Mutating a nanobody against a DUF493 protein

The target is a DUF493 domain-containing protein from Phycisphaerae.

Target sequence: MNNEMSSARPNFEYPCAWGYSLIAGQESHIHLAIRQTFGQHPVQIGELRKSSGGRWCAVNVDTTVTDESQRKSFLETLRKCVGIRYVL

Starting nanobody, numbered sequentially along the chain: QVQLVESGGGLVQAGGSLRLSCAASGIISSIPLMGWYRQAPGKERELVAGIIFEDDDTYYADSVKGRFTISRDNAKNTVYLQMNSLKPEDTAVYYCAALSEAGDYATYWGQGTQVTVSS

Here is the predicted structure of the unmutated complex.
Amino acid sequence: MNNEMSSARPNFEYPCAWGYSLIAGQESHIHLAIRQTFGQHPVQIGELRKSSGGRWCAVNVDTTVTDESQRKSFLETLRKCVGIRYVL
Amino acid sequence: QVQLVESGGGLVQAGGSLRLSCAASGIISSIPLMGWYRQAPGKERELVAGIIFEDDDTYYADSVKGRFTISRDNAKNTVYLQMNSLKPEDTAVYYCAALSEAGDYATYWGQGTQVTVSS
């Protein structure tokens, strides 16, 4: 449970579970972004969902982060990956 | 600086319905996406549904597709989750989430609202 009462950058107790929701126009971009960002770092990849209008793919990726620097680094890498529209 | 307040949770019998609401306030002009997640005791948080503001397109977890509908008010920063044909396995704390692209790129979460579905 991240930042419920304040900014998005609270002091979390690390290591901790952390999840990212990826939104992209193509499934292949989601797979590439996961590989580029996490490499050998263990992740749990949820089921890919097509949006009702068919324009978007959505996937949850869950992992364990060891510190704030790693958590932010994963986010920044994901949001810059080709084809990734949003990271929630 | 986004605050999210969920409401509408409660106890309902299997087969029943509930409507959840999530009101966003604060610096909301830069929110492109809101969604609902849930977490049952001893389980990881999982996606339920999302809505993408640029085209109002929606996406759902397979477990709720056809039973739940996410929507938003056209004039307000409120999203809804209409939950029909509820099952005991839908029992969880339901959380609203919003992405903000203002300042820091960050996800904001509500406090959660308990949904309990009895058999």

Every structure and binding verdict here is a computed prediction, not a measurement.

Q: Does mutating the nanobody's Glu101 to Arg, Ala102 to Tyr, Gly103 to Val and Ala106 to Pro improve binding?

A: No, predicted binding is far worse. Of these CDR3 residues, only Glu101 grazes the target, at Tyr86. Its replacement lies near target Arg85, where like charges may repel. The nanobody's Tyr105 also loses its hydrogen bond to the backbone of target Val87. The starting design remains the current lead.

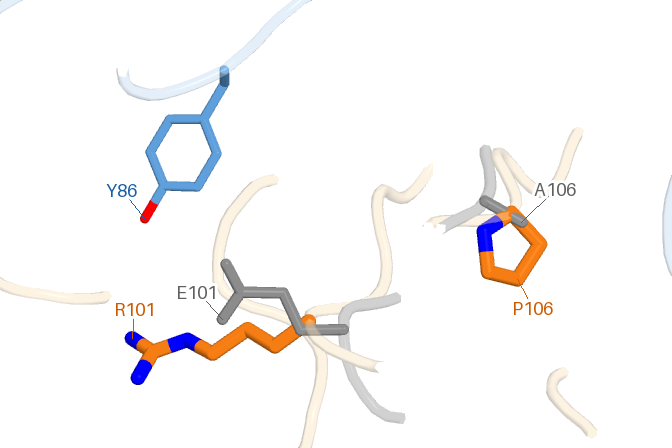
Glu101 to Arg and Ala106 to Pro near target Tyr86, with the old binder laid onto the new pose, old side chains gray, new ones orange and target residues blue. Dashes in these pictures mark polar contacts in a single prediction; the discussion ignores those that don't recur across predictions.

Q: What is the binding consequence of Asp55 to Tyr, Tyr105 to Phe, Ala106 to Trp and Tyr108 to Arg?

A: Greatly reduced predicted binding. In CDR2, Tyr55 rests against target Arg55 but lacks the aspartate's salt bridge to it and hydrogen bond to target Trp56. Phe105, having no hydroxyl, drops the bond to target Val87. Trp106 reaches target Lys72, while Arg108 approaches the like-charged target Arg9. Lost polar pairings probably outweigh the added packing.

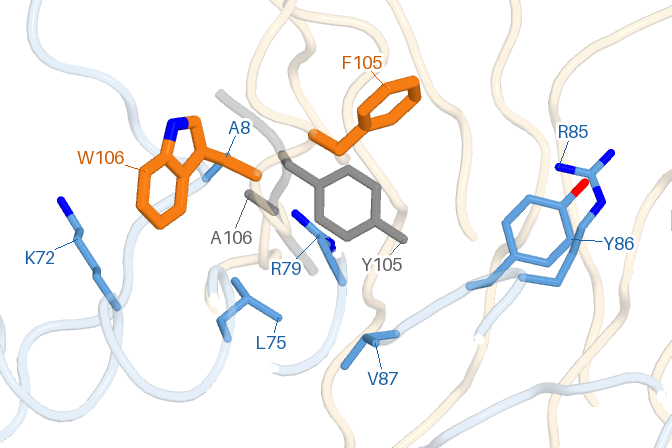
Tyr105 to Phe and Ala106 to Trp, with target Lys72, Leu75, Arg79 and Val87.

Q: I can only afford mutants that improve binding. Does Ile52 to Phe, Asp57 to Phe, Tyr59 to Met and Thr107 to Phe qualify?

A: It doesn't; predicted binding falls steeply, and the complex cannot be modelled reliably. In the current lead, Ile52 lies against target Trp56, Asp57 hydrogen-bonds to the target's Ser51 to Gly53 loop segment, Tyr59 covers target Ile23 and Ala58, and Thr107 touches target Leu88. Phenylalanines may crowd these sites, and cannot make aspartate's hydrogen bonds.

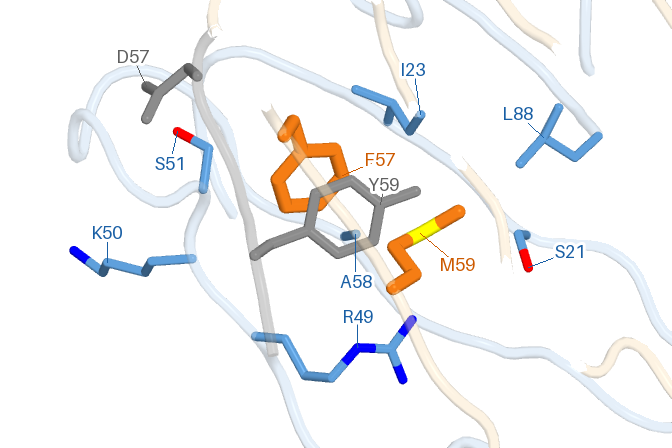
Asp57 to Phe and Tyr59 to Met, with target Ile23, Ser51 and Ala58.

Q: Will the target be bound less tightly after Ile52 to Val and Leu99 to Ile?

A: Yes, far less tightly, the prediction says. Val52 still meets target Trp56 and adds Tyr86, while Ile99 in CDR3 keeps target Tyr86 and Val87 and adds Leu88. However, the nanobody's Glu54 loses its hydrogen bond to target Tyr86, and Thr107 leaves target Leu88. These shifts do not readily explain so large a drop.

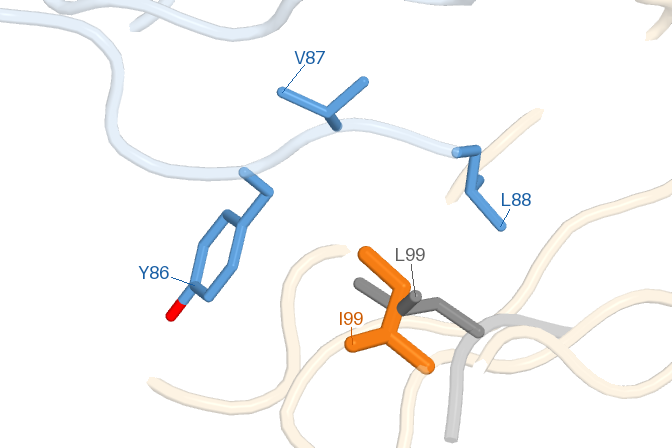
Leu99 to Ile, with target Tyr86, Val87 and Leu88.

Q: Is a mutant with Leu33 to Asn, Glu54 to Asp, Tyr59 to Trp and Leu99 to Ile expected to keep, gain or lose binding?

A: It is likely to lose a great deal, and its placement is uncertain. Leu33 in CDR1 normally sits against target Ile23, Tyr86 and Leu88, a greasy patch that probably suits asparagine poorly. Aspartate may also be too short to reach Glu54's partners, target Arg85 and Tyr86.

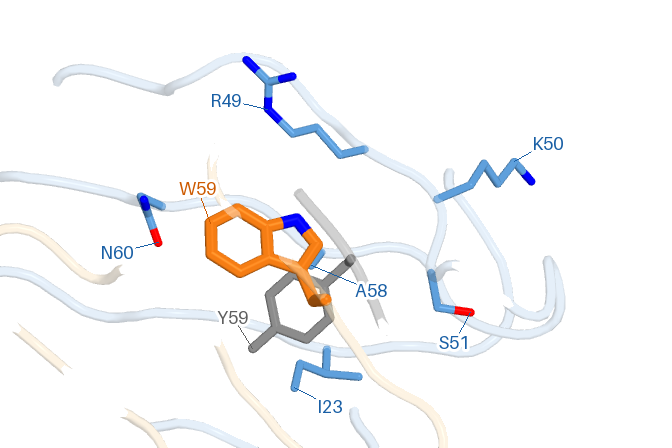
Tyr59 to Trp, with target Ile23, Ser51, Ala58 and Asn60.

Q: Do Ile52 to Gly and Tyr105 to Gln improve binding?

A: No, they make predicted binding much worse, leaving no dependable model of the complex. Glycine removes the side chain that met target Trp56, and glutamine removes the ring that lay against target Leu75, Arg79 and Val87. Either loss could be responsible.

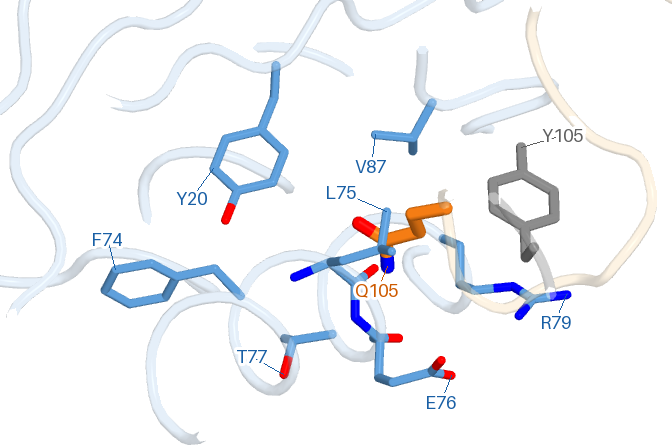
Tyr105 to Gln, laid onto the earlier design's pose, with target Leu75, Arg79 and Val87.

Q: How would you summarise the effect of Tyr59 to Glu, Leu99 to Val, Tyr105 to Asp and Tyr108 to Gln?

A: Sharply reduced predicted binding, with no trustworthy docking arrangement. Tyr108 only brushes the target, but Tyr59 and Tyr105 cover partly hydrophobic surfaces, where acids would probably be costly to bury. Valine also shortens the side chain facing target Tyr86.

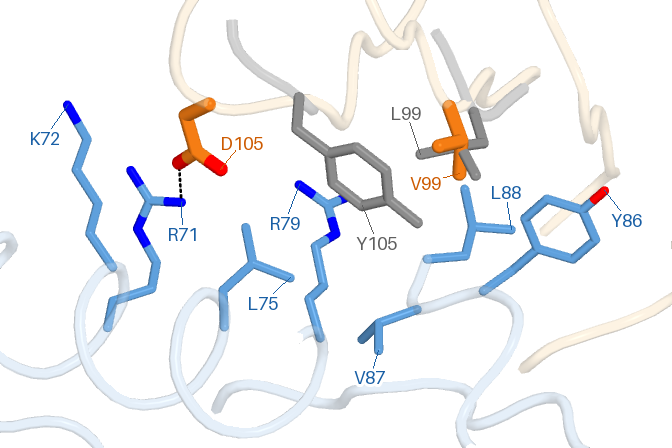
Tyr105 to Asp and Leu99 to Val, with target Leu75, Arg79, Tyr86 and Val87.

Q: My budget covers only improvements. Does Ile28 to Thr with Thr107 to Val qualify?

A: It doesn't; predicted binding is about flat. Position 28 in CDR1 has no lasting contact with the target either way. Valine, shaped much like threonine, touches target Leu88 as before. The starting design is still the current lead.

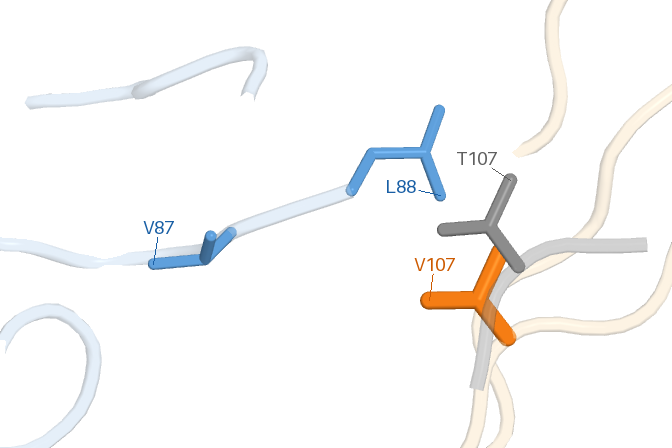
Thr107 to Val, with target Val87 and Leu88.

Q: Will the target be held less tightly after Tyr59 to Lys, Leu99 to Val, Glu101 to Ile and Tyr105 to His?

A: Yes, much less tightly in the prediction, which finds no convincing binding position. Lysine brings charge to the site by target Ile23, and valine and histidine offer less surface around target Val87. These are plausible costs, but they cannot be separated.

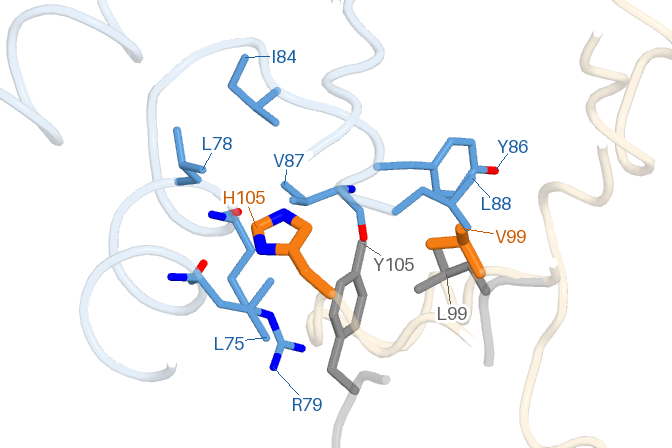
Tyr105 to His and Leu99 to Val, laid onto the earlier design's pose, with target Leu75, Arg79, Tyr86 and Val87.

Q: Should I expect Thr58 to Met and Thr107 to Lys to keep, gain or lose binding?

A: Expect a large loss, with the interface left undefined. Thr58 in CDR2 hydrogen-bonds to target Ser52 through both backbone and side chain, and methionine lacks its hydroxyl. Lysine, meanwhile, is probably a poor neighbour for the hydrophobic target Leu88.

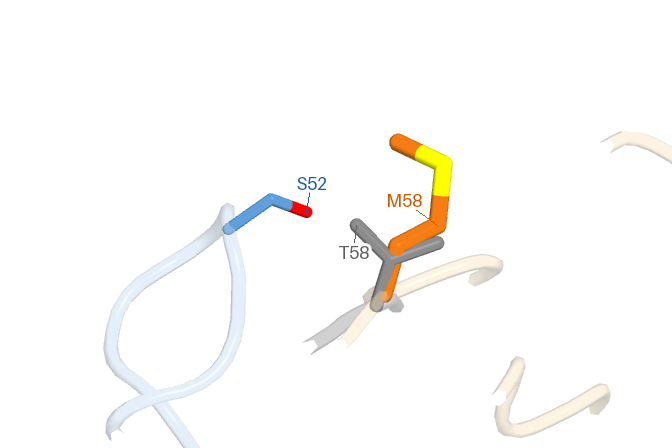
Thr58 to Met, with target Ser52.

Q: Do Pro32 to Thr and Thr107 to Val improve binding?

A: Yes, predicted binding improves, and this mutant becomes the current lead. Val107 stays on target Leu88, while Thr32 in CDR1 only skims target Tyr86, where proline sat snugly. The nanobody's Ile52 now reaches target Tyr86 and Glu101 forms a salt bridge with target Arg85, although Asp62 loses its bridge to target Arg49. Val107 was neutral alongside Thr28, which hints that freeing position 32 helps, but neither mutation is tested alone.

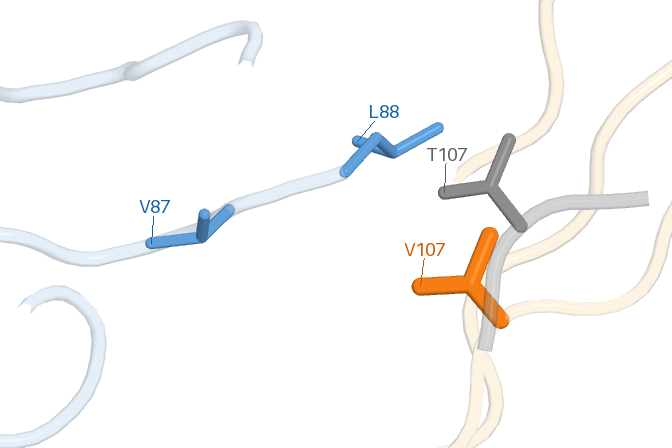
Thr107 to Val, with target Val87 and Leu88.

Q: What happens to binding with Glu54 to Asn, Asp57 to Pro, Leu99 to Phe and Tyr108 to Trp?

A: Predicted binding is greatly reduced, and the nanobody cannot be placed with confidence. Asparagine gives up the charge that paired with target Arg55 and Arg85, and proline cannot replace Asp57's hydrogen bonds to the target loop. Larger rings may also crowd target Tyr86 and Glu4, which Leu99 and Tyr108 respectively touched.

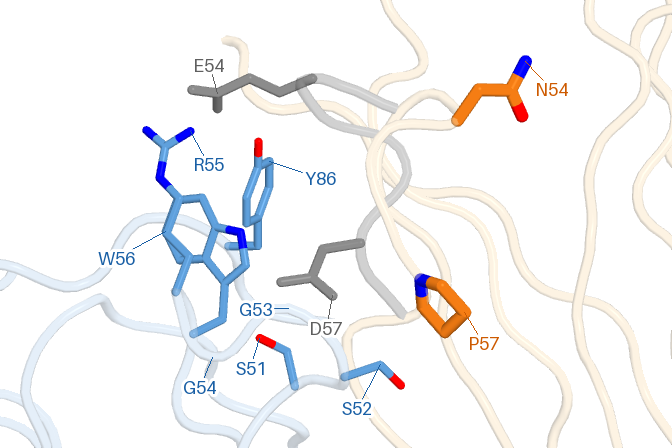
Asp57 to Pro and Glu54 to Asn, laid onto the earlier design's pose, with target Ser51, Gly53, Arg55 and Tyr86.

Q: I will pay only for better binding. Does Thr32 to Ser, Leu33 to Val, Asp57 to Glu and Ala106 to Val qualify?

A: It qualifies; predicted binding goes up, and all these mutations pass into the current lead. Ser32 settles against target Tyr86, Val33 keeps target Tyr86 and Leu88, and Val106 makes no steady contact. Glu57 retains the hydrogen bond to target Ser51 and bonds to the backbone of target Gly53, Gly54 and Arg55, whereas aspartate reached Ser52 and Gly53. Its extra length may suit this loop, though the credit cannot be assigned. The nanobody's Asp62 regains its bridge to target Arg49, while Glu54 loses the one to target Arg85.

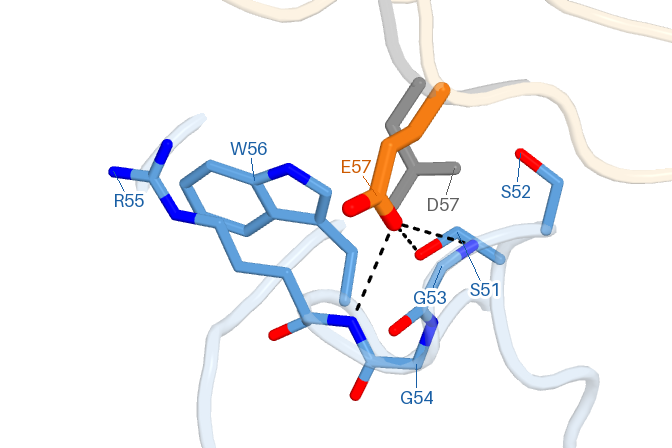
Asp57 to Glu, with the target loop from Ser51 to Trp56.

Q: Will the target be bound less tightly after Tyr105 to Trp and Tyr108 to Ile?

A: Yes, less tightly, according to the prediction. Tryptophan keeps contact with target Arg79 and Val87 and adds Tyr86, but loses the hydrogen bond to the Val87 backbone. Ile108 loses touch with target Ser6. The bigger ring apparently does not compensate.

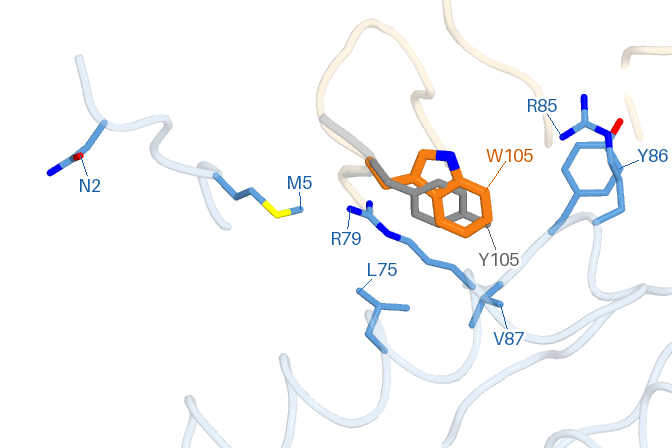
Tyr105 to Trp, with target Arg79, Tyr86 and Val87.

Q: Is a mutant with Ser32 to Pro, Val33 to Leu, Asp56 to Gly and Glu57 to Asp expected to keep, gain or lose binding?

A: It is likely to lose heavily. Positions 32 and 33 return to their starting residues with the same target partners, and position 56 only grazes target Ser52 either way. Asp57 gains a salt bridge to target Arg55 but loses the bonds to the backbone of target Gly54 and Arg55. The nanobody's Leu99 also leaves target Leu88, and Glu101 loses target Arg85. This fits a preference for Glu57 without isolating it.

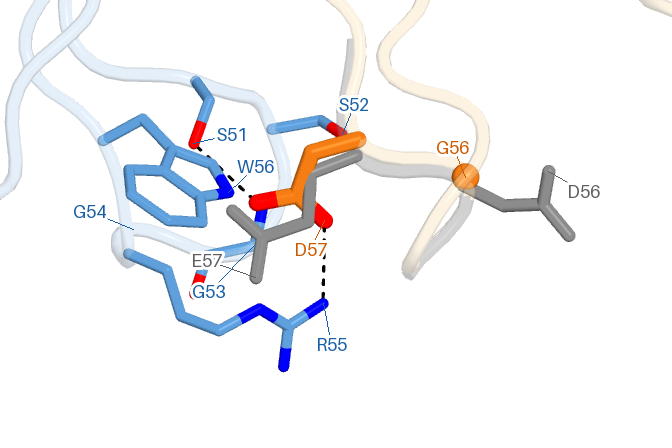
Glu57 to Asp and Asp56 to Gly, with the target loop from Ser51 to Trp56.

Q: Do Ile52 to Met and Glu57 to Leu improve binding?

A: No, predicted binding is far worse. Leucine still touches target Ser51 and Trp56 but forfeits glutamate's hydrogen bonds, suggesting that this loop needs a polar partner. Methionine loses target Ile23, and the nanobody's Glu54 loses its bond to target Tyr86.

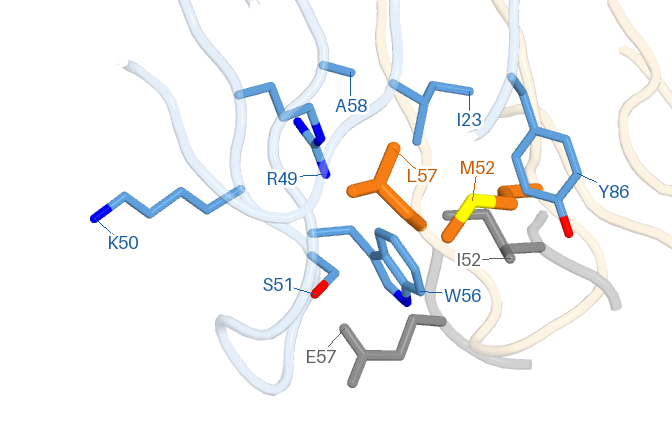
Glu57 to Leu and Ile52 to Met, with target Ile23, Ser51, Trp56 and Tyr86.

Q: What is the binding consequence of Ser32 to Gly and Leu99 to Ile?

A: Reduced predicted binding. Ile99 keeps target Tyr86 and Leu88, but glycine scarcely reaches target Tyr86. The nanobody's Ile52 and Glu54 also lose that tyrosine, and Tyr105 no longer rests on target Val87. New interactions, including Glu101 with target Tyr86 and Glu54 with target Arg85, seem not to offset this.

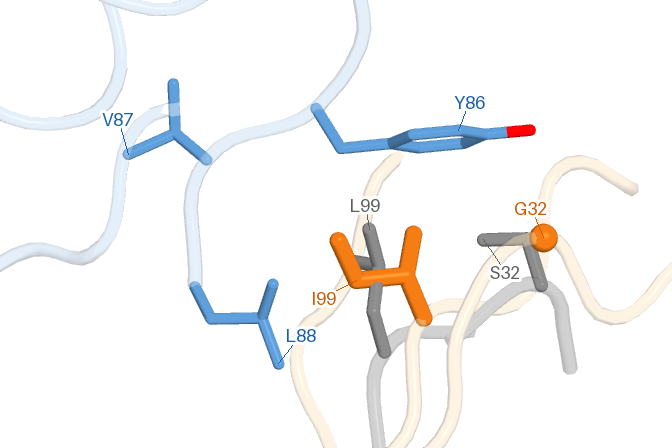
Leu99 to Ile and Ser32 to Gly, with target Tyr86, Val87 and Leu88.

The best design overall carries Pro32 to Ser, Leu33 to Val, Asp57 to Glu, Ala106 to Val and Thr107 to Val. It is predicted to bind far better than the starting nanobody, through a confidently modelled interface.

Final sequence: QVQLVESGGGLVQAGGSLRLSCAASGIISSISVMGWYRQAPGKERELVAGIIFEDDETYYADSVKGRFTISRDNAKNTVYLQMNSLKPEDTAVYYCAALSEAGDYVVYWGQGTQVTVSS

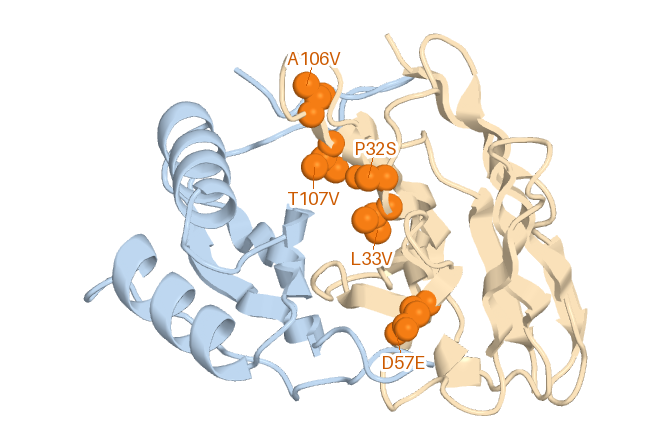
The whole final complex, with the target pale blue, the nanobody pale orange and side chains that differ from the start as orange spheres.

Q: What does this target want from a binder?

A: Around the target's strand from Tyr86 to Leu88, the predictions favor compact side chains on the nanobody: Ser32, Val33, Leu99 and Val107. Ile52 spans target Ile23, Trp56 and Tyr86, and Tyr59 covers target Ile23 and Ala58. At nanobody position 105 they favor tyrosine, which combines a ring against target Arg79 with a hydrogen bond to the target's Val87 backbone.

Along the target's loop from Ser51 to Trp56, they favor polar partners, with the nanobody's Glu57 and Thr58 supplying hydrogen bonds. Its acidic Glu54 and Asp55 pair with target Arg55, Asp62 with target Arg49, and Glu101 with target Arg85. Glu54's hydrogen bond to target Tyr86 also looks worth preserving.

The predictions disfavor positive charge near the target's arginines, charge on its hydrophobic patches, nonpolar residues at nanobody position 57, and replacing Ile52, Tyr59, Leu99 or Tyr105. Because the mutations came in groups, each of these preferences remains an inference.